# Fitting a nanobody to the helices of a DUF5082 protein

A helical surface that mixes charged and greasy side chains poses an awkward chemical problem. A binder gains by covering the hydrophobic patches, but doing so can strip water from neighboring charges, which then need new partners. This site on a bacterial DUF5082 domain-containing protein is such a surface, with leucines, glycines and a phenylalanine set among lysines and acidic residues.

The target sequence: MGRAALQAQLHKLSKDFSTVTANILELESVKSTLSGVSTEITYELTDYDTVKTSYNLAGTSYEQETSNEEKLLKDASTKYEEHKTNTLSKLTIKIDELKSEAAGLRFGMNALSYEIANTEED

The starting nanobody (VHH): QGQLVESGGGLVQPGGSLRLSCADAGDNFAFRSMAWYRQAPGKERELVARISYDGSTKYADFVKGRFTISRDNAKSTLYLQMNSLKPEDTAMYYCARLLFGLDGANYWGQGTRVTVSA

All structures and effects on binding described here are computed by a model, not measured. Residues are numbered sequentially along each chain, not by an antibody scheme. Each variant is made from the best design so far, the incumbent, and compared with it.

## CDR1 and the lysine beside it

The first mutation is D27N, in the binder's CDR1 loop, where the aspartate only grazes target K12. Predicted affinity falls sharply, and the model cannot place the variant with confidence. Losing a negative charge near a lysine may contribute, but so faint a contact does not explain so large a drop.

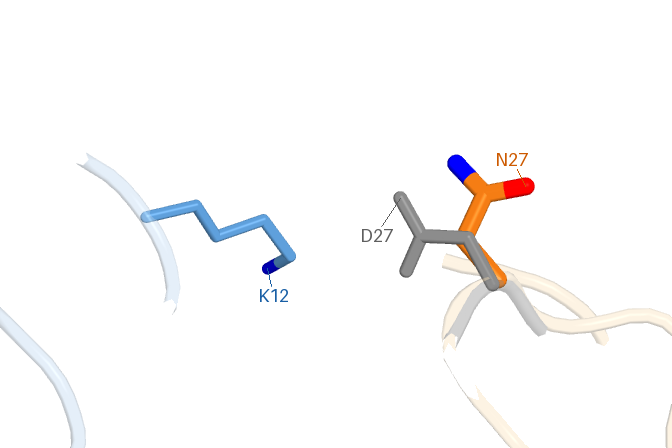
D27N beside target K12, overlaid on the earlier pose, with the old side chain gray, the new one orange and target residues blue. Each close-up shows one of several predicted models, with close polar atoms joined by dashes; only those that persist from model to model count as bonds in the text.

## CDR2 and CDR3 along the C-terminal helix

In CDR2, S52T adds a methyl group to a serine that hydrogen bonds to target S100. Predicted affinity is about the same, so the starting design stays. The threonine only brushes S100, and binder R50 loses its packing and salt bridge with target E97, while binder D27 gains a salt bridge to target K12. These changes may roughly cancel.

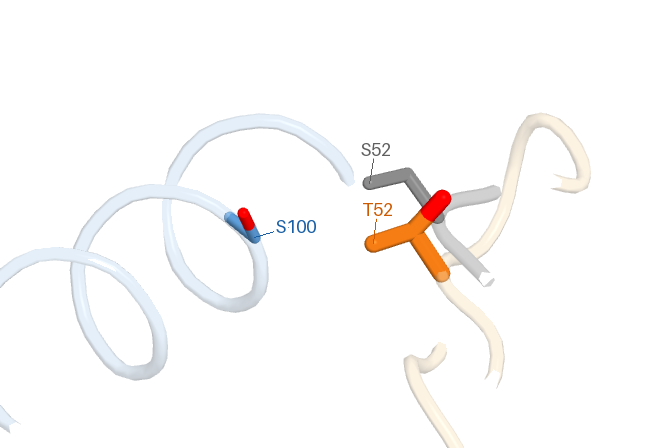
S52T with target S100.

L99I rearranges a CDR3 side chain that lightly touches target K94 and L98. The swap makes little difference to predicted binding and is not kept. The isoleucine rests against target E101, a gain possibly offset by the loss of the salt bridge between binder R50 and target E97.

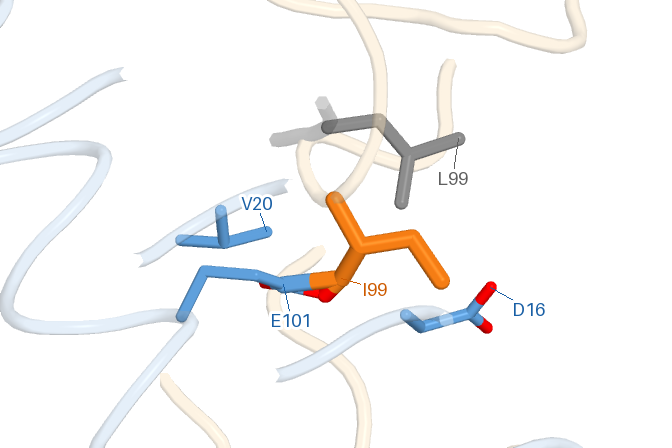
L99I with target D16, V20 and E101.

Back in CDR2, Y53T puts a short, branched side chain in place of a tyrosine lying across target A103, G104 and F107. This is predicted to impair binding severely, and no reliable pose emerges. Alanine and glycine leave a low spot on a helix that a flat ring can cover, and threonine is probably too short to do so.

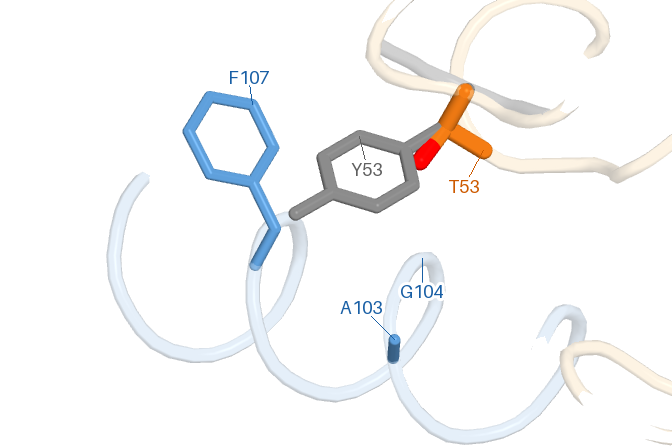
Y53T overlaid on the earlier pose, with target A103, G104 and F107.

The binder's own L98, in CDR3, makes only glancing contact with target E97 and E101, and L98Y replaces it with tyrosine. Predicted affinity rises, and this variant becomes the incumbent. The tyrosine packs against target E101 and hydrogen bonds to target K94. It plausibly suits this charged stretch because its ring can lie along the carbon stems of long side chains while its hydroxyl meets their polar tips.

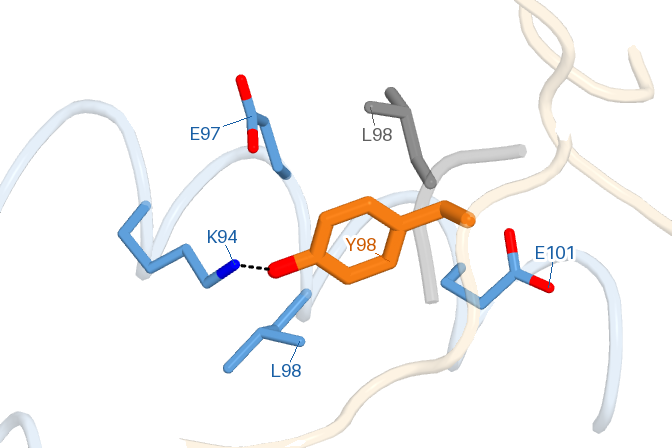
Binder mutation L98Y with target K94, E97, L98 and E101.

## The surface around target F107

With Y98 in place, Y53N trades the ring over target A103, G104 and F107 for a small amide. Predicted affinity drops steeply, leaving no trustworthy model of the complex. Asparagine, like threonine, can form hydrogen bonds, so the two results suggest that the tyrosine's contribution lies mainly in its broad packing surface.

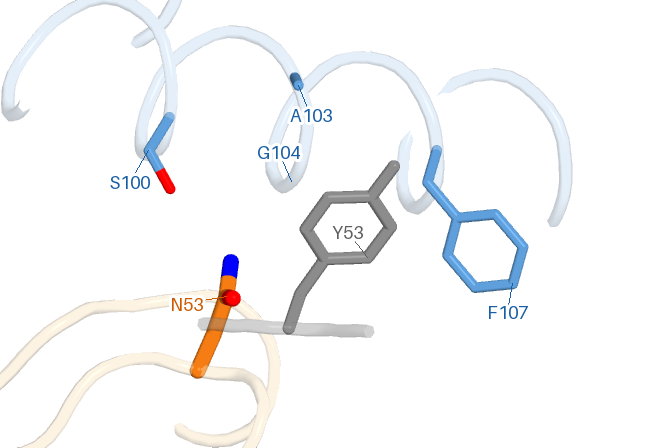
Y53N with target S100, A103, G104 and F107.

F31M alters the CDR1 phenylalanine that spans target L13 near the N terminus and F107 and G108 near the C terminus. The mutation is predicted to impair binding greatly, and the variant finds no convincing position on the target. Methionine is also hydrophobic, so the likely loss is shape: a flexible chain may not fill this space as a rigid ring does.

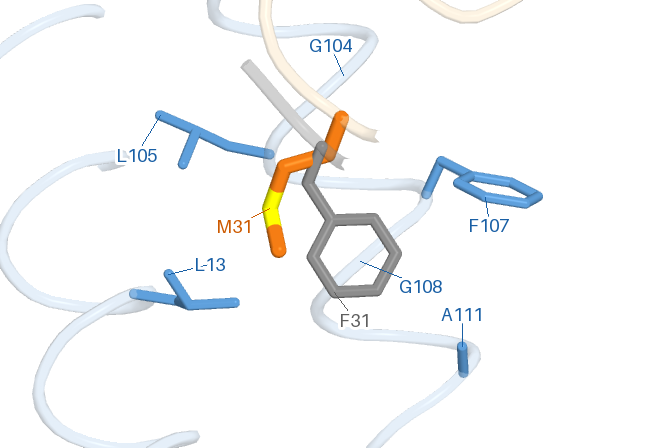
F31M among target residues including L13, F107 and G108.

## The charged pair at target K12 and D16

Binder R32, in CDR1, forms a salt bridge with target D16 and sits near the like charge of target K12. The mutation here is R32Y. It is predicted to improve binding, making R32Y/L98Y the incumbent.

The tyrosine hydrogen bonds to D16 and packs against target L13, D16 and L105. Nearby, binder D27 settles against target Q9 and binder N28 hydrogen bonds to the Q9 backbone, although binder S52 loses its bond to target S100. Tyrosine probably helps by keeping a partner for the aspartate while covering two leucines and removing the repulsion from K12.

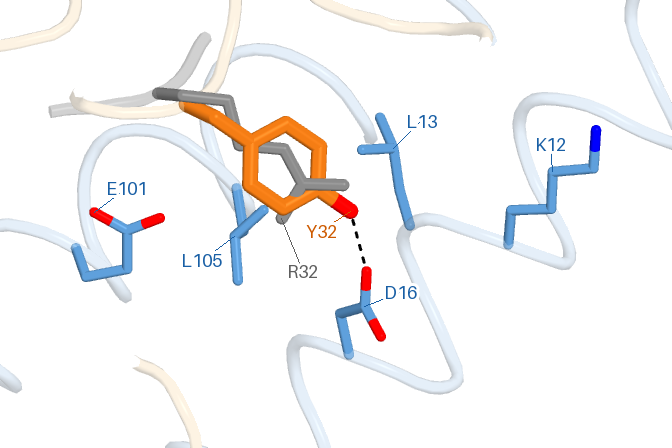
R32Y with target K12, L13, D16, E101 and L105.

Y32I next exchanges that tyrosine, with its packing and its hydrogen bond to target D16, for a branched hydrocarbon. Predicted affinity falls, so Y32 stays. The isoleucine makes no consistent contact with the target, presumably because it is too short to reach the leucines and has nothing to offer the aspartate.

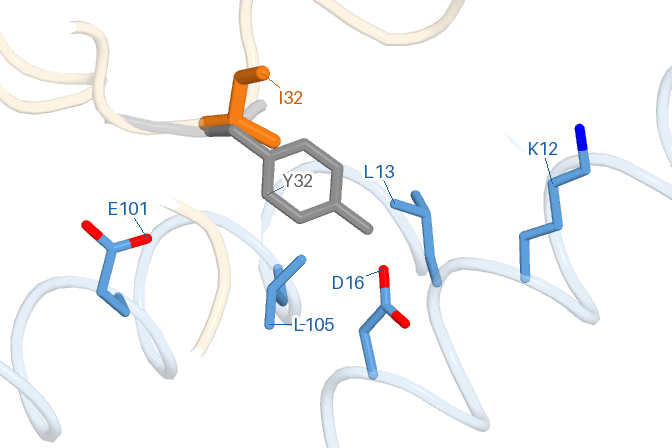
Y32I with target K12, L13, D16, E101 and L105.

## Contacts across the three loops

L99I returns on this newer background, where the CDR3 leucine again skims target K94 and L98. Predicted affinity holds about level, and the leucine is retained. Isoleucine just reaches target E101, which suggests that neither isomer carries much of the interface.

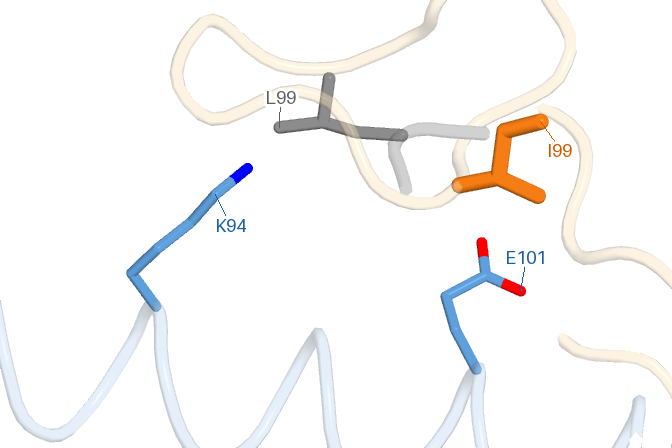
L99I with target K94 and E101.

N28F places a large ring in CDR1, where the asparagine hydrogen bonds to the backbone of target Q9 and leans on target L13. The result is a large fall in predicted affinity, with no dependable pose. Phenylalanine's side chain cannot make that hydrogen bond, and it may also be too bulky for a position so close to the helix.

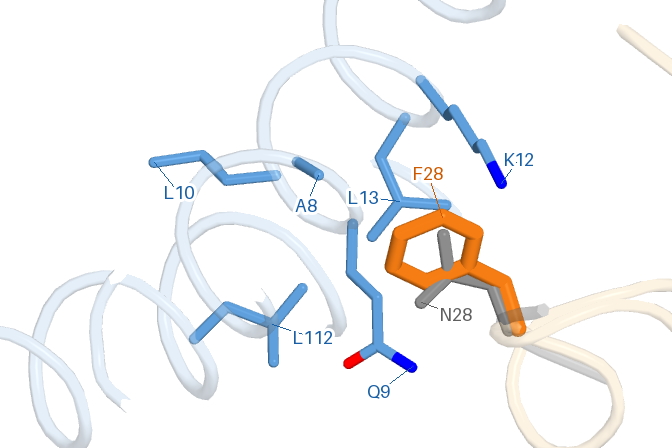
N28F overlaid on the earlier pose, with target residues including Q9, K12 and L13.

Next door, D27G removes a side chain that now packs against target Q9 and forms a salt bridge with target K12. Predicted binding is essentially unchanged, and the incumbent stands. The glycine hardly touches Q9, but binder N28 picks up packing there.

The salt bridge therefore looks dispensable in this design, which argues against blaming charge alone for the D27N result. The two mutations were made on different backgrounds, and the contacts do not explain the contrast.

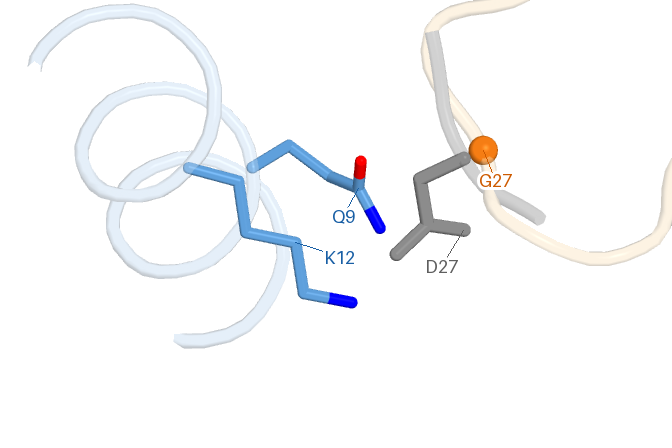
D27G with target Q9 and K12.

S52T is also tried again, now that the CDR2 serine has only a slight contact with target S100. Predicted affinity scarcely moves, and serine remains. Threonine touches S100 just as lightly, so the extra methyl seems to find neither an obstacle nor anything useful to cover.

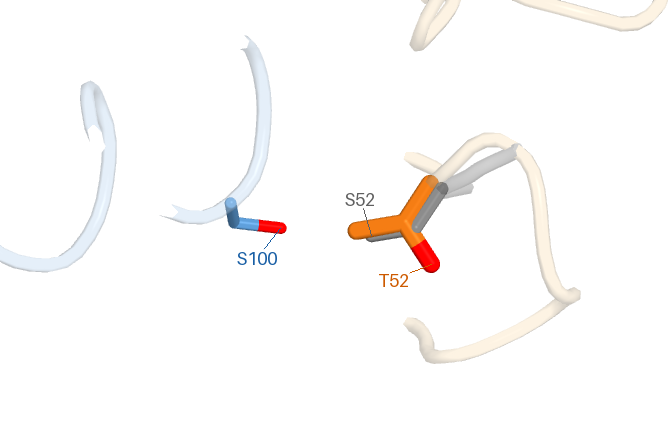
S52T next to target S100.

## CDR3 against the N-terminal helix

Binder F100 packs against target D16 and V20, and makes a backbone hydrogen bond with target N23. F100N substitutes a smaller, polar side chain. There is no appreciable change in predicted affinity, so the mutation is not carried forward. The asparagine packs against target T19 and the bond to N23 persists, while binder R50 gains a hydrogen bond to the backbone of target E97. This ring appears far easier to replace than those at binder positions 31 and 53.

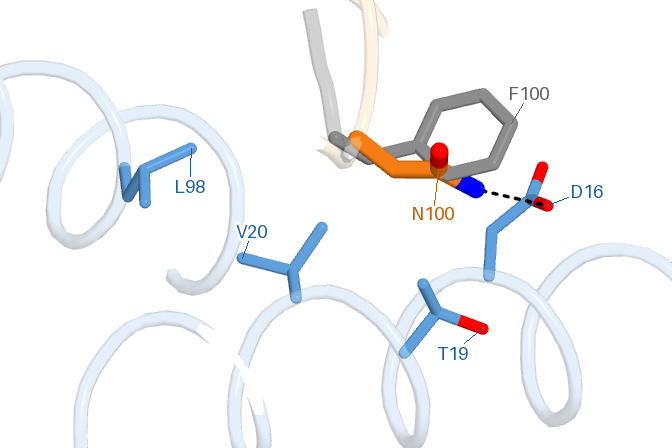
F100N with target D16, T19, V20 and L98.

F100G takes away the side chain altogether, removing the same ring from target D16 and V20. Predicted affinity rises, and R32Y/L98Y/F100G takes over as the incumbent. The glycine makes only faint contact with target L98 and E101, so its contacts do not account for the gain. Since asparagine also removes the ring without helping, one possibility is that glycine's tiny size or backbone freedom lets CDR3 sit more comfortably.

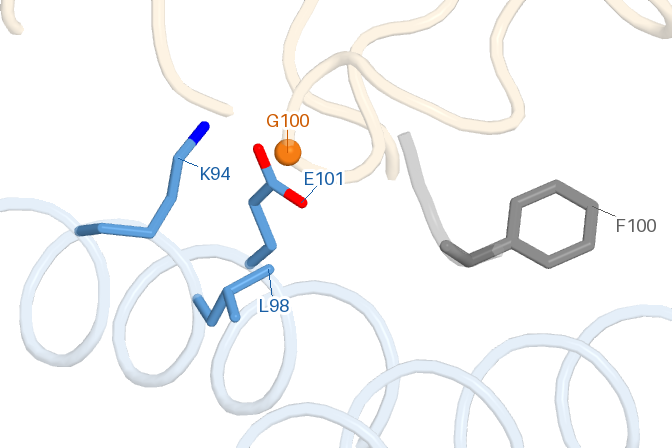
F100G with target K94, L98 and E101, the earlier binder overlaid on the variant's pose.

## CDR1 at target D16 and the neighboring leucines

Y32F removes just the hydroxyl from the tyrosine that packs against target L13, D16 and L105 and hydrogen bonds to D16. It is predicted to impair binding heavily, and the incumbent is retained.

The ring still covers both leucines, but its contact with D16 is gone. Binder N28 also loses its bond to the target Q9 backbone, and a new salt bridge from binder R50 to target E101 does not make up the difference. Together with the arginine and isoleucine results, this suggests that position 32 works best with both a ring and a hydrogen bond donor for the aspartate.

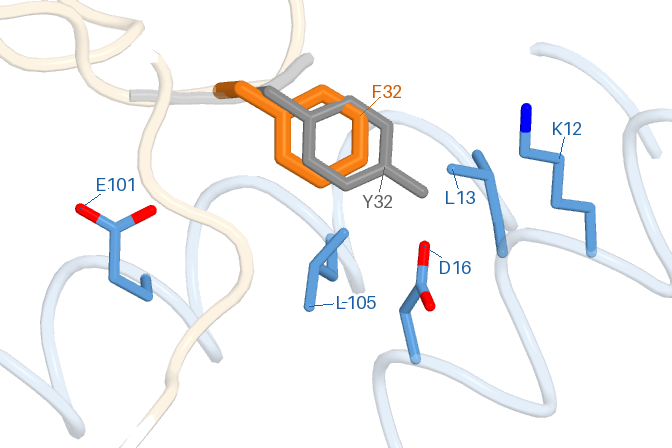
Y32F with target K12, L13, D16, E101 and L105.

## The whole interface

The best design of the series is R32Y/L98Y/F100G. Its predicted binding is far better than that of the starting nanobody, though the modelled interface is only moderately confident.

Its sequence: QGQLVESGGGLVQPGGSLRLSCADAGDNFAFYSMAWYRQAPGKERELVARISYDGSTKYADFVKGRFTISRDNAKSTLYLQMNSLKPEDTAMYYCARYLGGLDGANYWGQGTRVTVSA

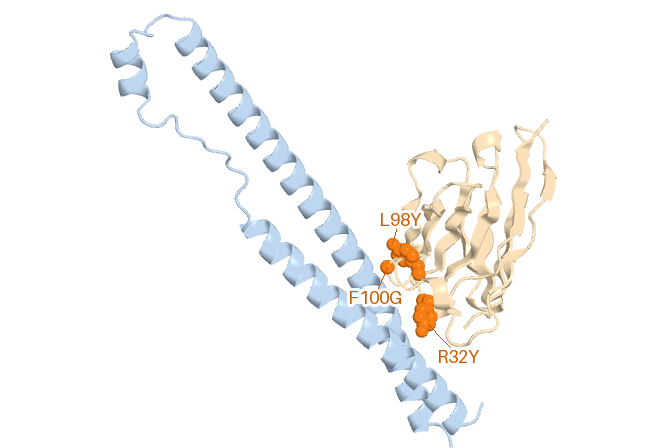
The final complex, with the target pale blue, the binder pale orange and the side chains that differ from the start as orange spheres.

The predictions favor a binder that lays aromatic rings on the target's hydrophobic surface: F31 against target L13, F107 and G108, and Y53 over target A103, G104 and F107. Beside the target's charges they favor tyrosine, which can both pack and hydrogen bond. Binder Y32 covers target L13 and L105 while bonding to D16. Binder Y98 bonds to target K94 when introduced and to target E97 in the final model, so its exact partner is less certain.

Around these rings, the favored design keeps a compact hydrogen bonding side chain at binder N28 for the target Q9 backbone. Binder R50 pairs with target E97, though no variant tests it directly. Glycine is preferred at binder position 100, while positions 52 and 99 tolerate the conservative swaps tried.

The predictions argue against small polar residues at binder position 53, methionine at 31, a bulky ring at 28 and purely hydrophobic side chains at 32. They also counsel caution at 27, where glycine is tolerated on one background and asparagine is very costly on another.